# Swapping side chains on a three-leucine-deep helical groove: a minibinder against an AdoMet activation domain

Our target is an AdoMet activation domain-containing protein from Bacillota, and the binder is a 64-residue helical minibinder. Everything here, structures and rankings alike, was computed; no assay has tested any of it.

Target sequence: MDKKEILRYMRTKSSVNDERLLAMIDSAMAEINRVCEPKSLYRIFDCEVTDTALKIENFVFESRRLAKNLAGCRRVAVLAATVGVNGDMLLRKYAADGAMLLIMQASLASKIEEVCDALQAQIETKENVKTRQRYSPGYFDLAITEQKKIFKLMDITKRCGITLSDTCQMIPTKSVTAFAGIEPPTEETDEH

Starting binder sequence: SQAKALIEAATKEDPEAGKKLSENYESYMKTGDYDEKEVIKILKKLAKKMGLSVEFLRALFFSQ

This is the structural model for those sequences.
């Protein structure tokens, strides 16, 4: 299931049958916004994209799907974001309330997507570029172990408070790393 | 993940339903195949018990 489909469902006002569910989601989002202090970081790198891999500095990320997503790019934004440790505390707060726990899980997933979308919009404005859809380790044929290389490219732990476990899980758990390709100029729109 | 959270919630309510849901999730992730009728039956029962919608739970199941 695409993350956008979950976000659409959670934000859509639906039939009367869903009014209580929507109220629970609204309450969860309000609490997240009061309690969580998201952090994010990006850096732009020159890159080389082949049919099978992305190369940044001395690191090679093997993935045909990532390579297709980045085709033609000469630069890539590498980004990291987290809802923060208070997101994990909210999950523990509702651990014994099964319905609210599921609502909170989905609402935090929505929140981290919002943080990433805002970061990507910030990149586009500050750098005067257009960016492509994000692509993360663990998606399709990009191994989750490639996360280790991203943490070496940027000081994500110091800047965002995200740590990476030996099994490549991020702590806090509602955290993302991703590549967002930077659209190259076209021949018709070559800027000065 | 949201799917794992769903499976854990289902297991707390009915360990056998949770086990079946977990097996279907793993089969879906490996092969794309799963027992749709069994999954929908489990999600309907869970949604009713938890006061949530089947559509919401289905979205969680496939979110990974």
């Amino acid at each position: 299931m695409d993350k956008k489909e979950i976000l659409r469902y959670m934000r859509t006002k639906s039939s009367v049958n869903d009014e209580r569910l929507l109220a629970m989601i609204d309450s969860a989002m309000a609490e997240i916004n009061r309690v969580c202090e998201p952090k994010s970081l990006y850096r732009i790198f020159d890159c080389e994209v082949t049919d099978t891999a992305l190369k940044i500095e001395n690191f090679v990320f093997e993935s045909r799907r990532l390579a297709k997503n980045l085709a033609g790019c000469r630069r890539v934004a590498v980004l990291a974001a987290t809802v923060g440790v208070n997101g994990d505390m909210l999950l523990r707060k509702y651990a014994a309330d099964g319905a609210m726990l599921l609502i909170m899980q989905a609402s935090l997933a929505s929140k981290i997507e919002e943080v990433c979308d805002a970061l990507q919009a910030q990149i586009e404005t500050k750098e005067n570029v257009k960016t492509r859809q994000r692509y993360s380790p663990g998606y399709f044929d990009l191994a989750i172990t490639e996360q280790k290389k991203i943490f070496k490219l940027m000081d994500i732990t110091k800047r965002c408070g995200i740590t990476l476990s030996d099994t490549c899980q991020m702590i806090p758990t509602k955290s993302v790393t991703a590549f967002a390709g930077i659209e190259p100029p076209t021949e018709e729109t070559d800027e000065h | 993940s949201q799917a794992k959270a769903l499976i854990e919630a289902a297991t707390k309510e009915d360990p056998e339903a949770g086990k079946k849901l977990s097996e279907n999730y793993e089969s879906y992730m490996k092969t794309g195949d799963y027992d749709e009728k069994e999954v929908i039956k489990i999600l309907k029962k869970l949604a009713k018990k938890m006061g949530l919608s089947v559509e919401f739970l289905r979205a969680l199941f496939f979110s990974q």

## The site

The modelled binder sat mainly against helical target residues. The target's L102 was a hub: the binder's A9, M50, F56 and L60 all packed on it. Around it lay more greasy surface, with the target's M10, L21, I103 and A106 under the binder's F56, and M24, A99 and I103 under its L52. Toward one edge, the binder's Q2 lay on A109 and its A5 on Q105. At another, its S63 met I6, close to the target's first residues.

Each mutant below is compared with the best design so far, and only a mutant that ranks better replaces it.

## A59V

The first swap was on the binder's helix 4, where A59 only grazed the target's I6. Valine is greasy like alanine, but larger.

The mutant ranked about the same, so the starting design stayed in place. V59 packed on the target's M1 and Y9, and the binder's L6 settled on L102. The extra contact brought no predicted gain, and the contacts don't say why.

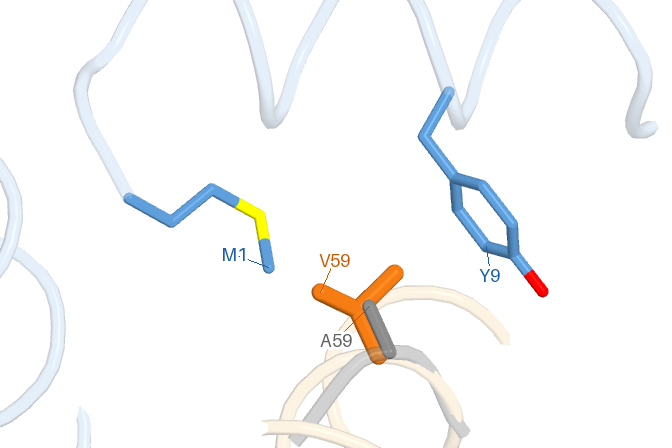
Close-up of A59V with the target's M1 and Y9; the old side chain is gray, the new one orange and the target's residues blue. Only one of the repeated predictions is pictured each time, with dashes for its possible hydrogen bonds; a bond that most other predictions lack is treated as absent in the text.

## Q2F/S63F

This mutant put phenylalanine at two binder positions. Q2, on helix 1, packed on the target's A109; S63, in the loop near the chain's end, packed on I6.

It ranked far worse, and the starting design was kept. The model could not settle on a reliable placement, so there are no new contacts to read. Two bulky aromatic rings may have been too much for these spots, but the pair doesn't tell us which one mattered.

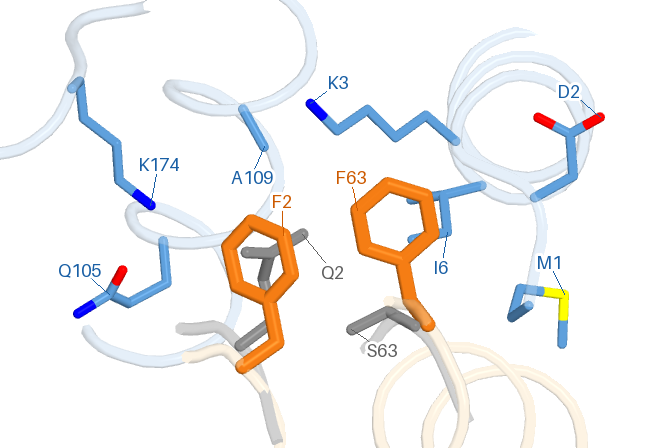
Close-up of Q2F/S63F, laid onto the earlier design's pose, with the target's M1, D2, K3, I6, Q105, A109 and K174.

## S53T

S53 sat in the loop before the binder's helix 4, lightly touching the target's D18 and L21. Threonine keeps the hydroxyl and adds a methyl group.

This one ranked better and became the best design so far. T53 packed on the target's N17. The added methyl probably gave the loop a little more to pack with, while the side chain stayed small and partly polar.

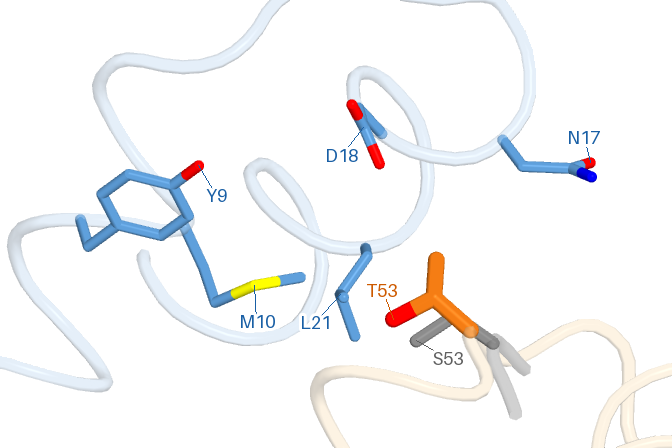
Close-up of S53T with the target's Y9, M10, N17, D18 and L21.

## S63N

In the new best design, S63 no longer held a steady contact with the target. The swap to asparagine offered a longer, polar side chain.

The mutant ranked worse and was dropped. Yet N63 had packed on the target's M1, K3 and I6, and its side chain had hydrogen-bonded to the backbone of K3. On contacts alone it looked like an improvement, so they don't explain the result.

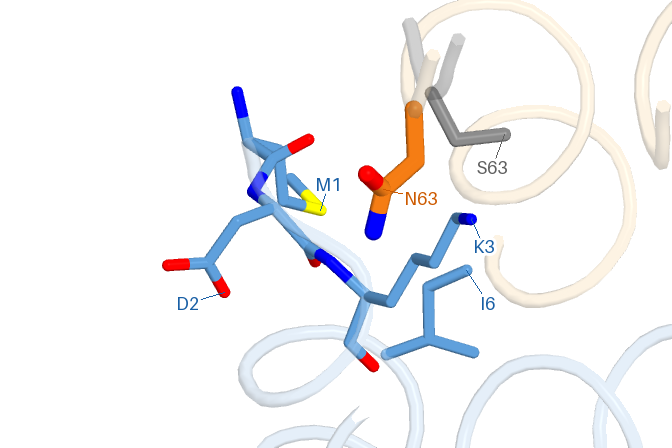
Close-up of S63N with the target's M1, D2, K3 and I6.

## A5T

A5, on the binder's helix 1, packed on the target's Q105. Threonine brought more bulk and a hydroxyl.

It ranked worse, and S53T remained the best design so far. T5 packed on L101, L102 and Q105 and formed a hydrogen bond with Q105, while the binder's L6 packed on L102. Here too the contacts grew as the ranking fell, and nothing in them accounts for it.

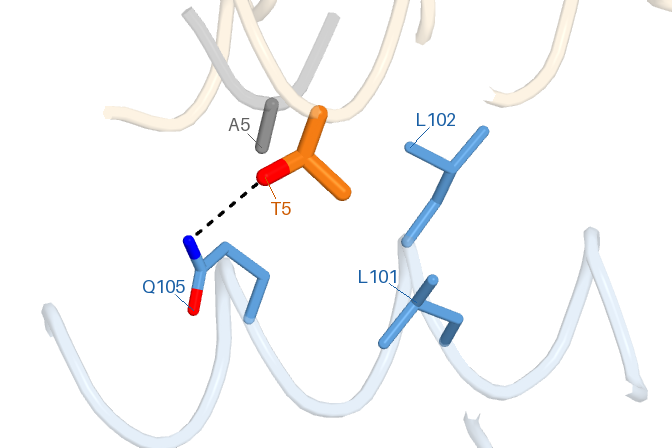
Close-up of A5T with the target's L101, L102 and Q105.

## S63E/Q64R

Two neighbours at the end of the binder changed together. S63 had no steady contact; Q64 packed on the target's Y139. Both new side chains were charged, one negative and one positive.

The double mutant ranked worse and was not carried forward. E63 came only lightly near K4 and I6, and R64 found no steady partner. Losing the contact with Y139 may have hurt, though S63E can't be ruled out as the cause.

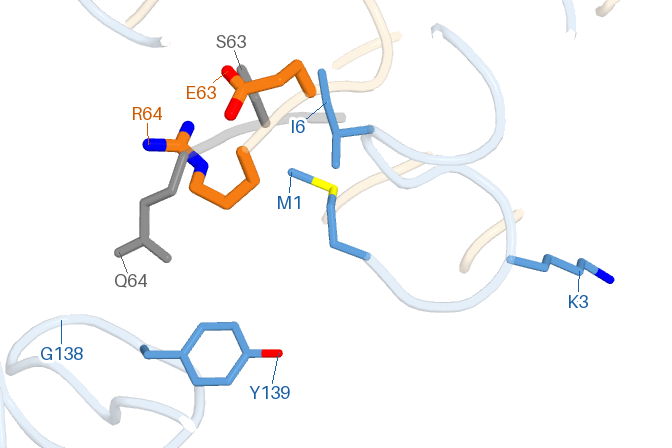
Close-up of S63E/Q64R with the target's M1, K3, I6, G138 and Y139.

## M50L

M50, on the binder's helix 3, packed on the target's G98, A99 and L102. Leucine is also greasy, but shorter.

The ranking was about level, and the best design so far was unchanged. L50 kept its packing on G98 only. One greasy side chain had replaced another, which may be why the narrower contact cost so little.

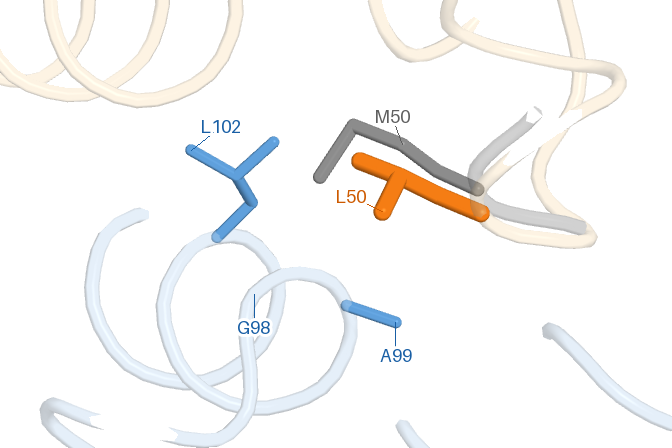
Close-up of M50L with the target's G98, A99 and L102.

## L6R/F62L

L6, on helix 1, brushed the target's L102, and F62, on helix 4, packed on M1. The first became a charged arginine, the second a smaller leucine.

This mutant ranked far worse and was set aside, with no placement the model could trust. A positive charge beside a leucine is an uncomfortable fit, so L6R is a reasonable suspect, but F62L changed at the same time.

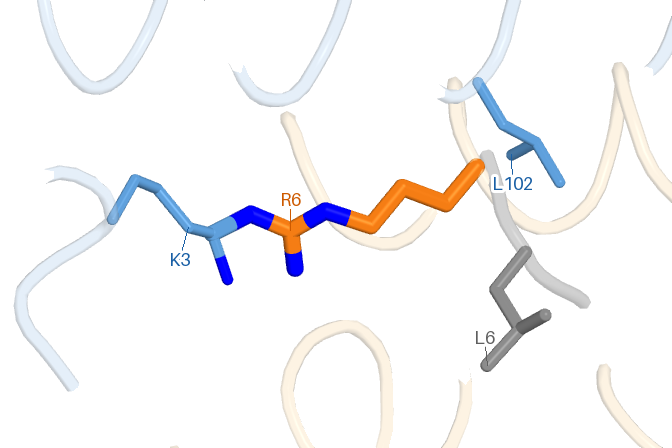
Close-up of L6R with the target's K3 and L102.

## L57Q

L57, on helix 4, made only a slight contact with the target's L102. Glutamine replaced the greasy side chain with a polar one.

The mutant ranked far worse, and the best design so far held. Again no reliable placement emerged. So faint a contact can't explain so large a drop; perhaps a greasy residue here matters to the binder itself, which the contacts would not show.

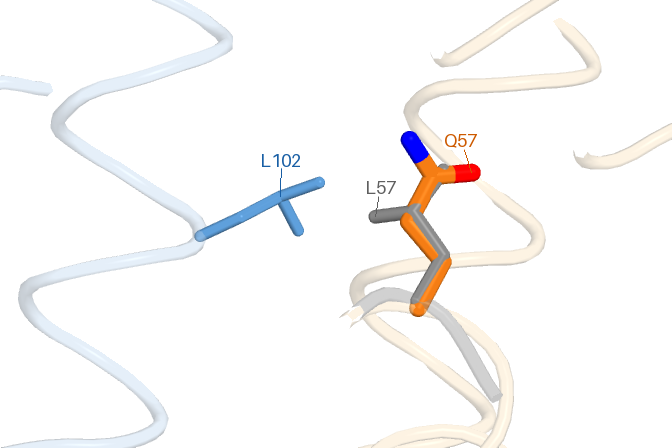
Close-up of L57Q, laid onto the earlier design's pose, with the target's L102.

## A9V/M50L

The M50L swap returned, now with a partner. A9, on helix 1, packed on the target's L102, while M50 packed on G98, A99 and L102.

The pair ranked better and became the best design so far. V9 packed on both G98 and L102, L50 lightly touched G98, A99 and L102, and the binder's L6 packed on L102. Since M50L alone, made from the same parent, had changed little, the gain points toward A9V, perhaps through its larger greasy surface. The two swaps may also have worked together.

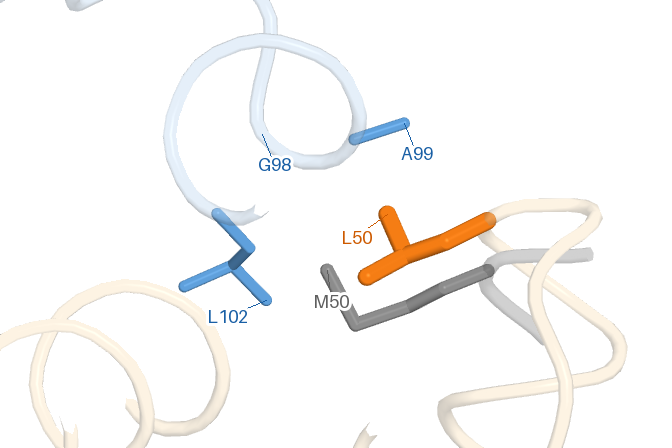
Close-up of M50L with the target's G98, A99 and L102.

## L6F/F56W

In this best design, L6 packed on the target's L102, and F56 on L102, I103 and A106. Both binder residues now became larger aromatics.

The result ranked far worse, and A9V/M50L stayed. F6 kept L102, and W56 reached M10 and L21 as well as its old partners. The binder's S63 also gained Y9, but its L52 lost I103. More contact did not mean a better ranking; the added bulk may have strained the fit, with the blame unshared between the two swaps.

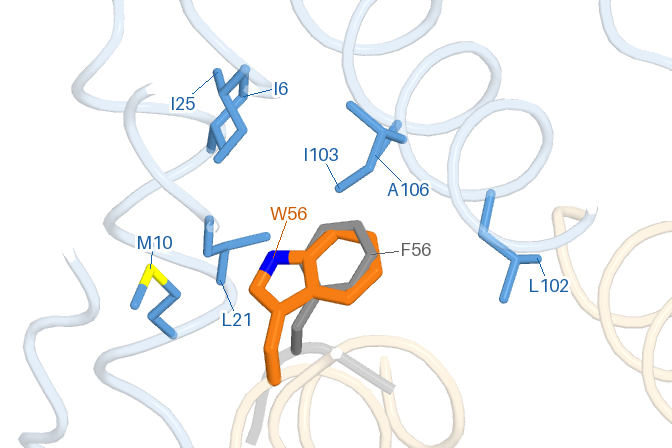
Close-up of F56W with the target's I6, M10, L21, I25, L102, I103 and A106.

## L6V/F56N

The same two binder positions now took smaller side chains. L6 and F56 started from the contacts just described; valine stayed greasy, while asparagine was polar.

This mutant, too, ranked far worse and was dropped. V6 held L102, but N56 packed only on M10. Elsewhere the binder's Q2 lost A109 and its L52 lost I103. A small polar group probably suits this greasy patch poorly, though L6V may have contributed.

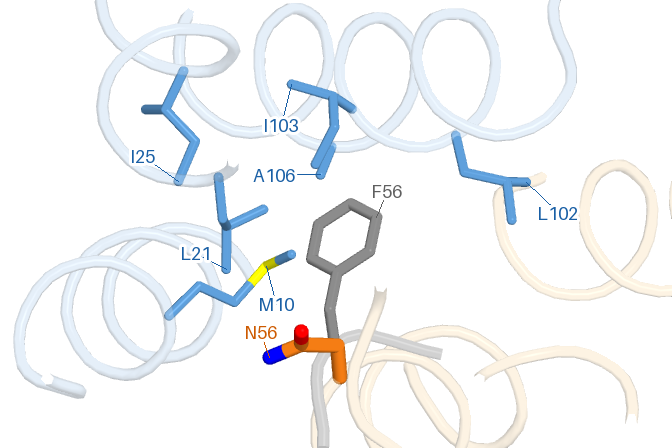
Close-up of F56N with the target's M10, L21, I25, L102, I103 and A106.

## E55F/L57R

On helix 4, E55 lightly touched the target's Y9 and M10, and L57 grazed L102. The swaps made the first greasy and aromatic, the second positively charged.

The mutant ranked far worse, leaving the best design so far as it was. The binder moved to a different pose, in which F55 had no steady contact and R57 only skimmed S15. Losing the greasy L57 may have mattered, as with L57Q, but E55F was there too.

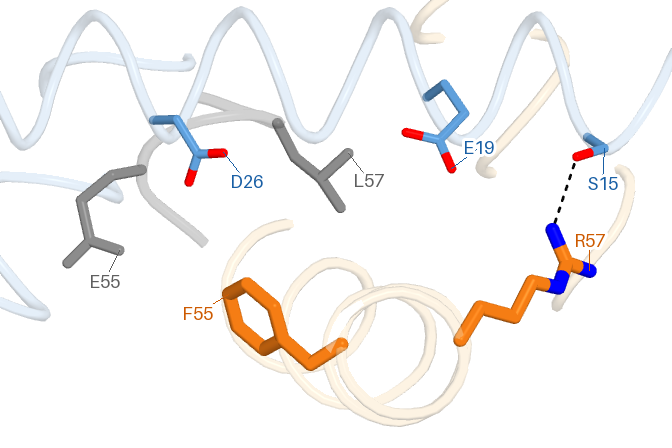
Close-up of E55F/L57R, with the old binder laid onto the new pose, and the target's S15, E19 and D26.

## Q2S/A5N

On helix 1, Q2 packed on the target's Q105 and A109, and A5 packed on Q105. Serine shortened the first side chain; asparagine made the second larger and polar.

It ranked far worse and went no further. S2 barely reached Q105, while N5 packed on that residue and hydrogen-bonded to it. The binder's F56 also gained M10. Serine's short reach may have cost the contact with A109, but the two swaps can't be separated.

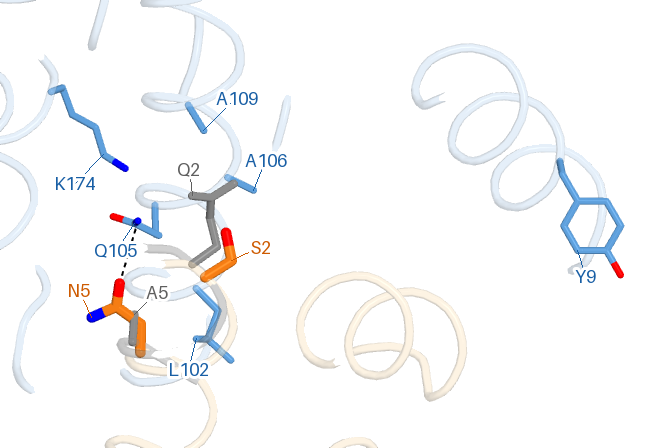
Close-up of Q2S/A5N with the target's Y9, L102, Q105, A106, A109 and K174.

## L52M/R58Q

L52, in the loop before helix 4, packed on the target's M24, A99 and I103. R58, on helix 4, had no steady contact.

The pair ranked worse, so the best design so far remained. M52 packed on A99, L102 and I103 but gave up M24; Q58 still touched nothing steadily. Methionine is as greasy as leucine, and the contacts give no clear reason for the drop.

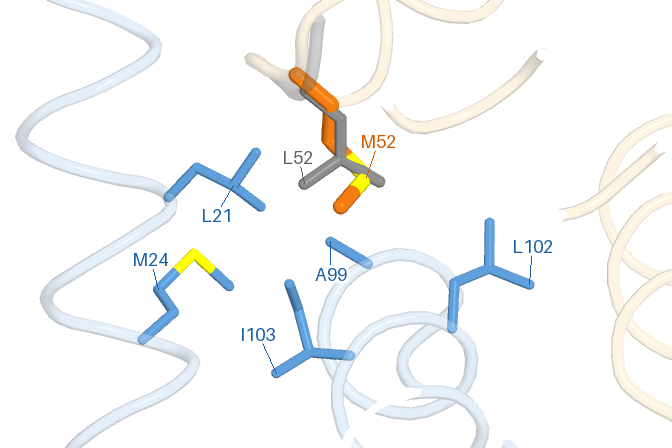
Close-up of L52M with the target's L21, M24, A99, L102 and I103.

## Q2L/E23K

Q2 still packed on the target's Q105 and A109. E23, on helix 2, touched nothing steadily, and its swap reversed the charge from negative to positive.

The mutant ranked better and became the best design so far. L2 packed on Q105, A106 and A109, while K23 stayed clear of the target. A greasy leucine plausibly suits the two alanines better than glutamine did, but a share for E23K can't be excluded.

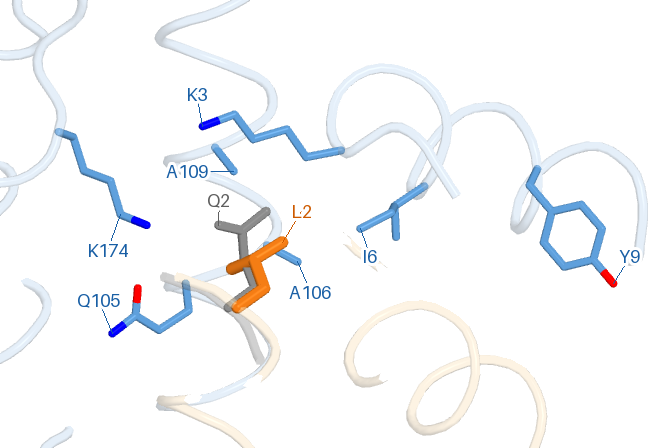
Close-up of Q2L with the target's K3, I6, Y9, Q105, A106, A109 and K174.

## The best design

That mutant finished as the overall best, carrying Q2L, A9V, E23K, M50L and S53T. It ranked far better than the starting design, with a confidently predicted interface.

Final binder sequence: SLAKALIEVATKEDPEAGKKLSKNYESYMKTGDYDEKEVIKILKKLAKKLGLTVEFLRALFFSQ

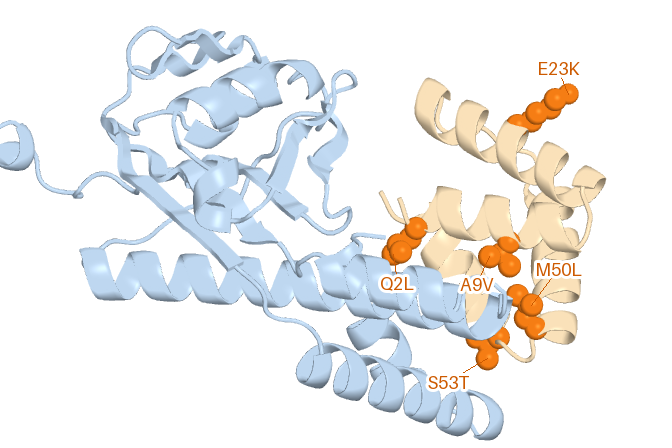
The whole final complex, with the target pale blue, the binder pale orange and the side chains that differ from the start as orange spheres.

## What this target wants from a binder

The predictions favor a greasy face centred on the target's L102. In the final model the binder's L6, V9, F56 and L60 all packed there. At position 56, phenylalanine is the one to keep: tryptophan and asparagine both came with far worse rankings, though each time L6 had changed as well. Leucine is likewise the safer choice at 6, on the same shared evidence.

Position 2 favors a medium-sized greasy side chain against Q105, A106 and A109. Leucine was in a better-ranked mutant, phenylalanine and serine in far worse ones, always with a partner swap. Valine looks favorable at 9, and threonine at 53 helped on its own. Position 50 accepted methionine or leucine.

Some places are best left alone. Keep alanine at 5, where threonine alone ranked worse. Keep leucine at 57 despite its faint contact, since glutamine alone was very costly. Leucine at 52 and serine at 63 also look preferable to what replaced them, with the clearest evidence at 63 coming from asparagine.

Above all, avoid polar or charged groups in the greasy centre, and don't judge a swap by added contacts alone: several mutants here touched more of the target and still ranked worse.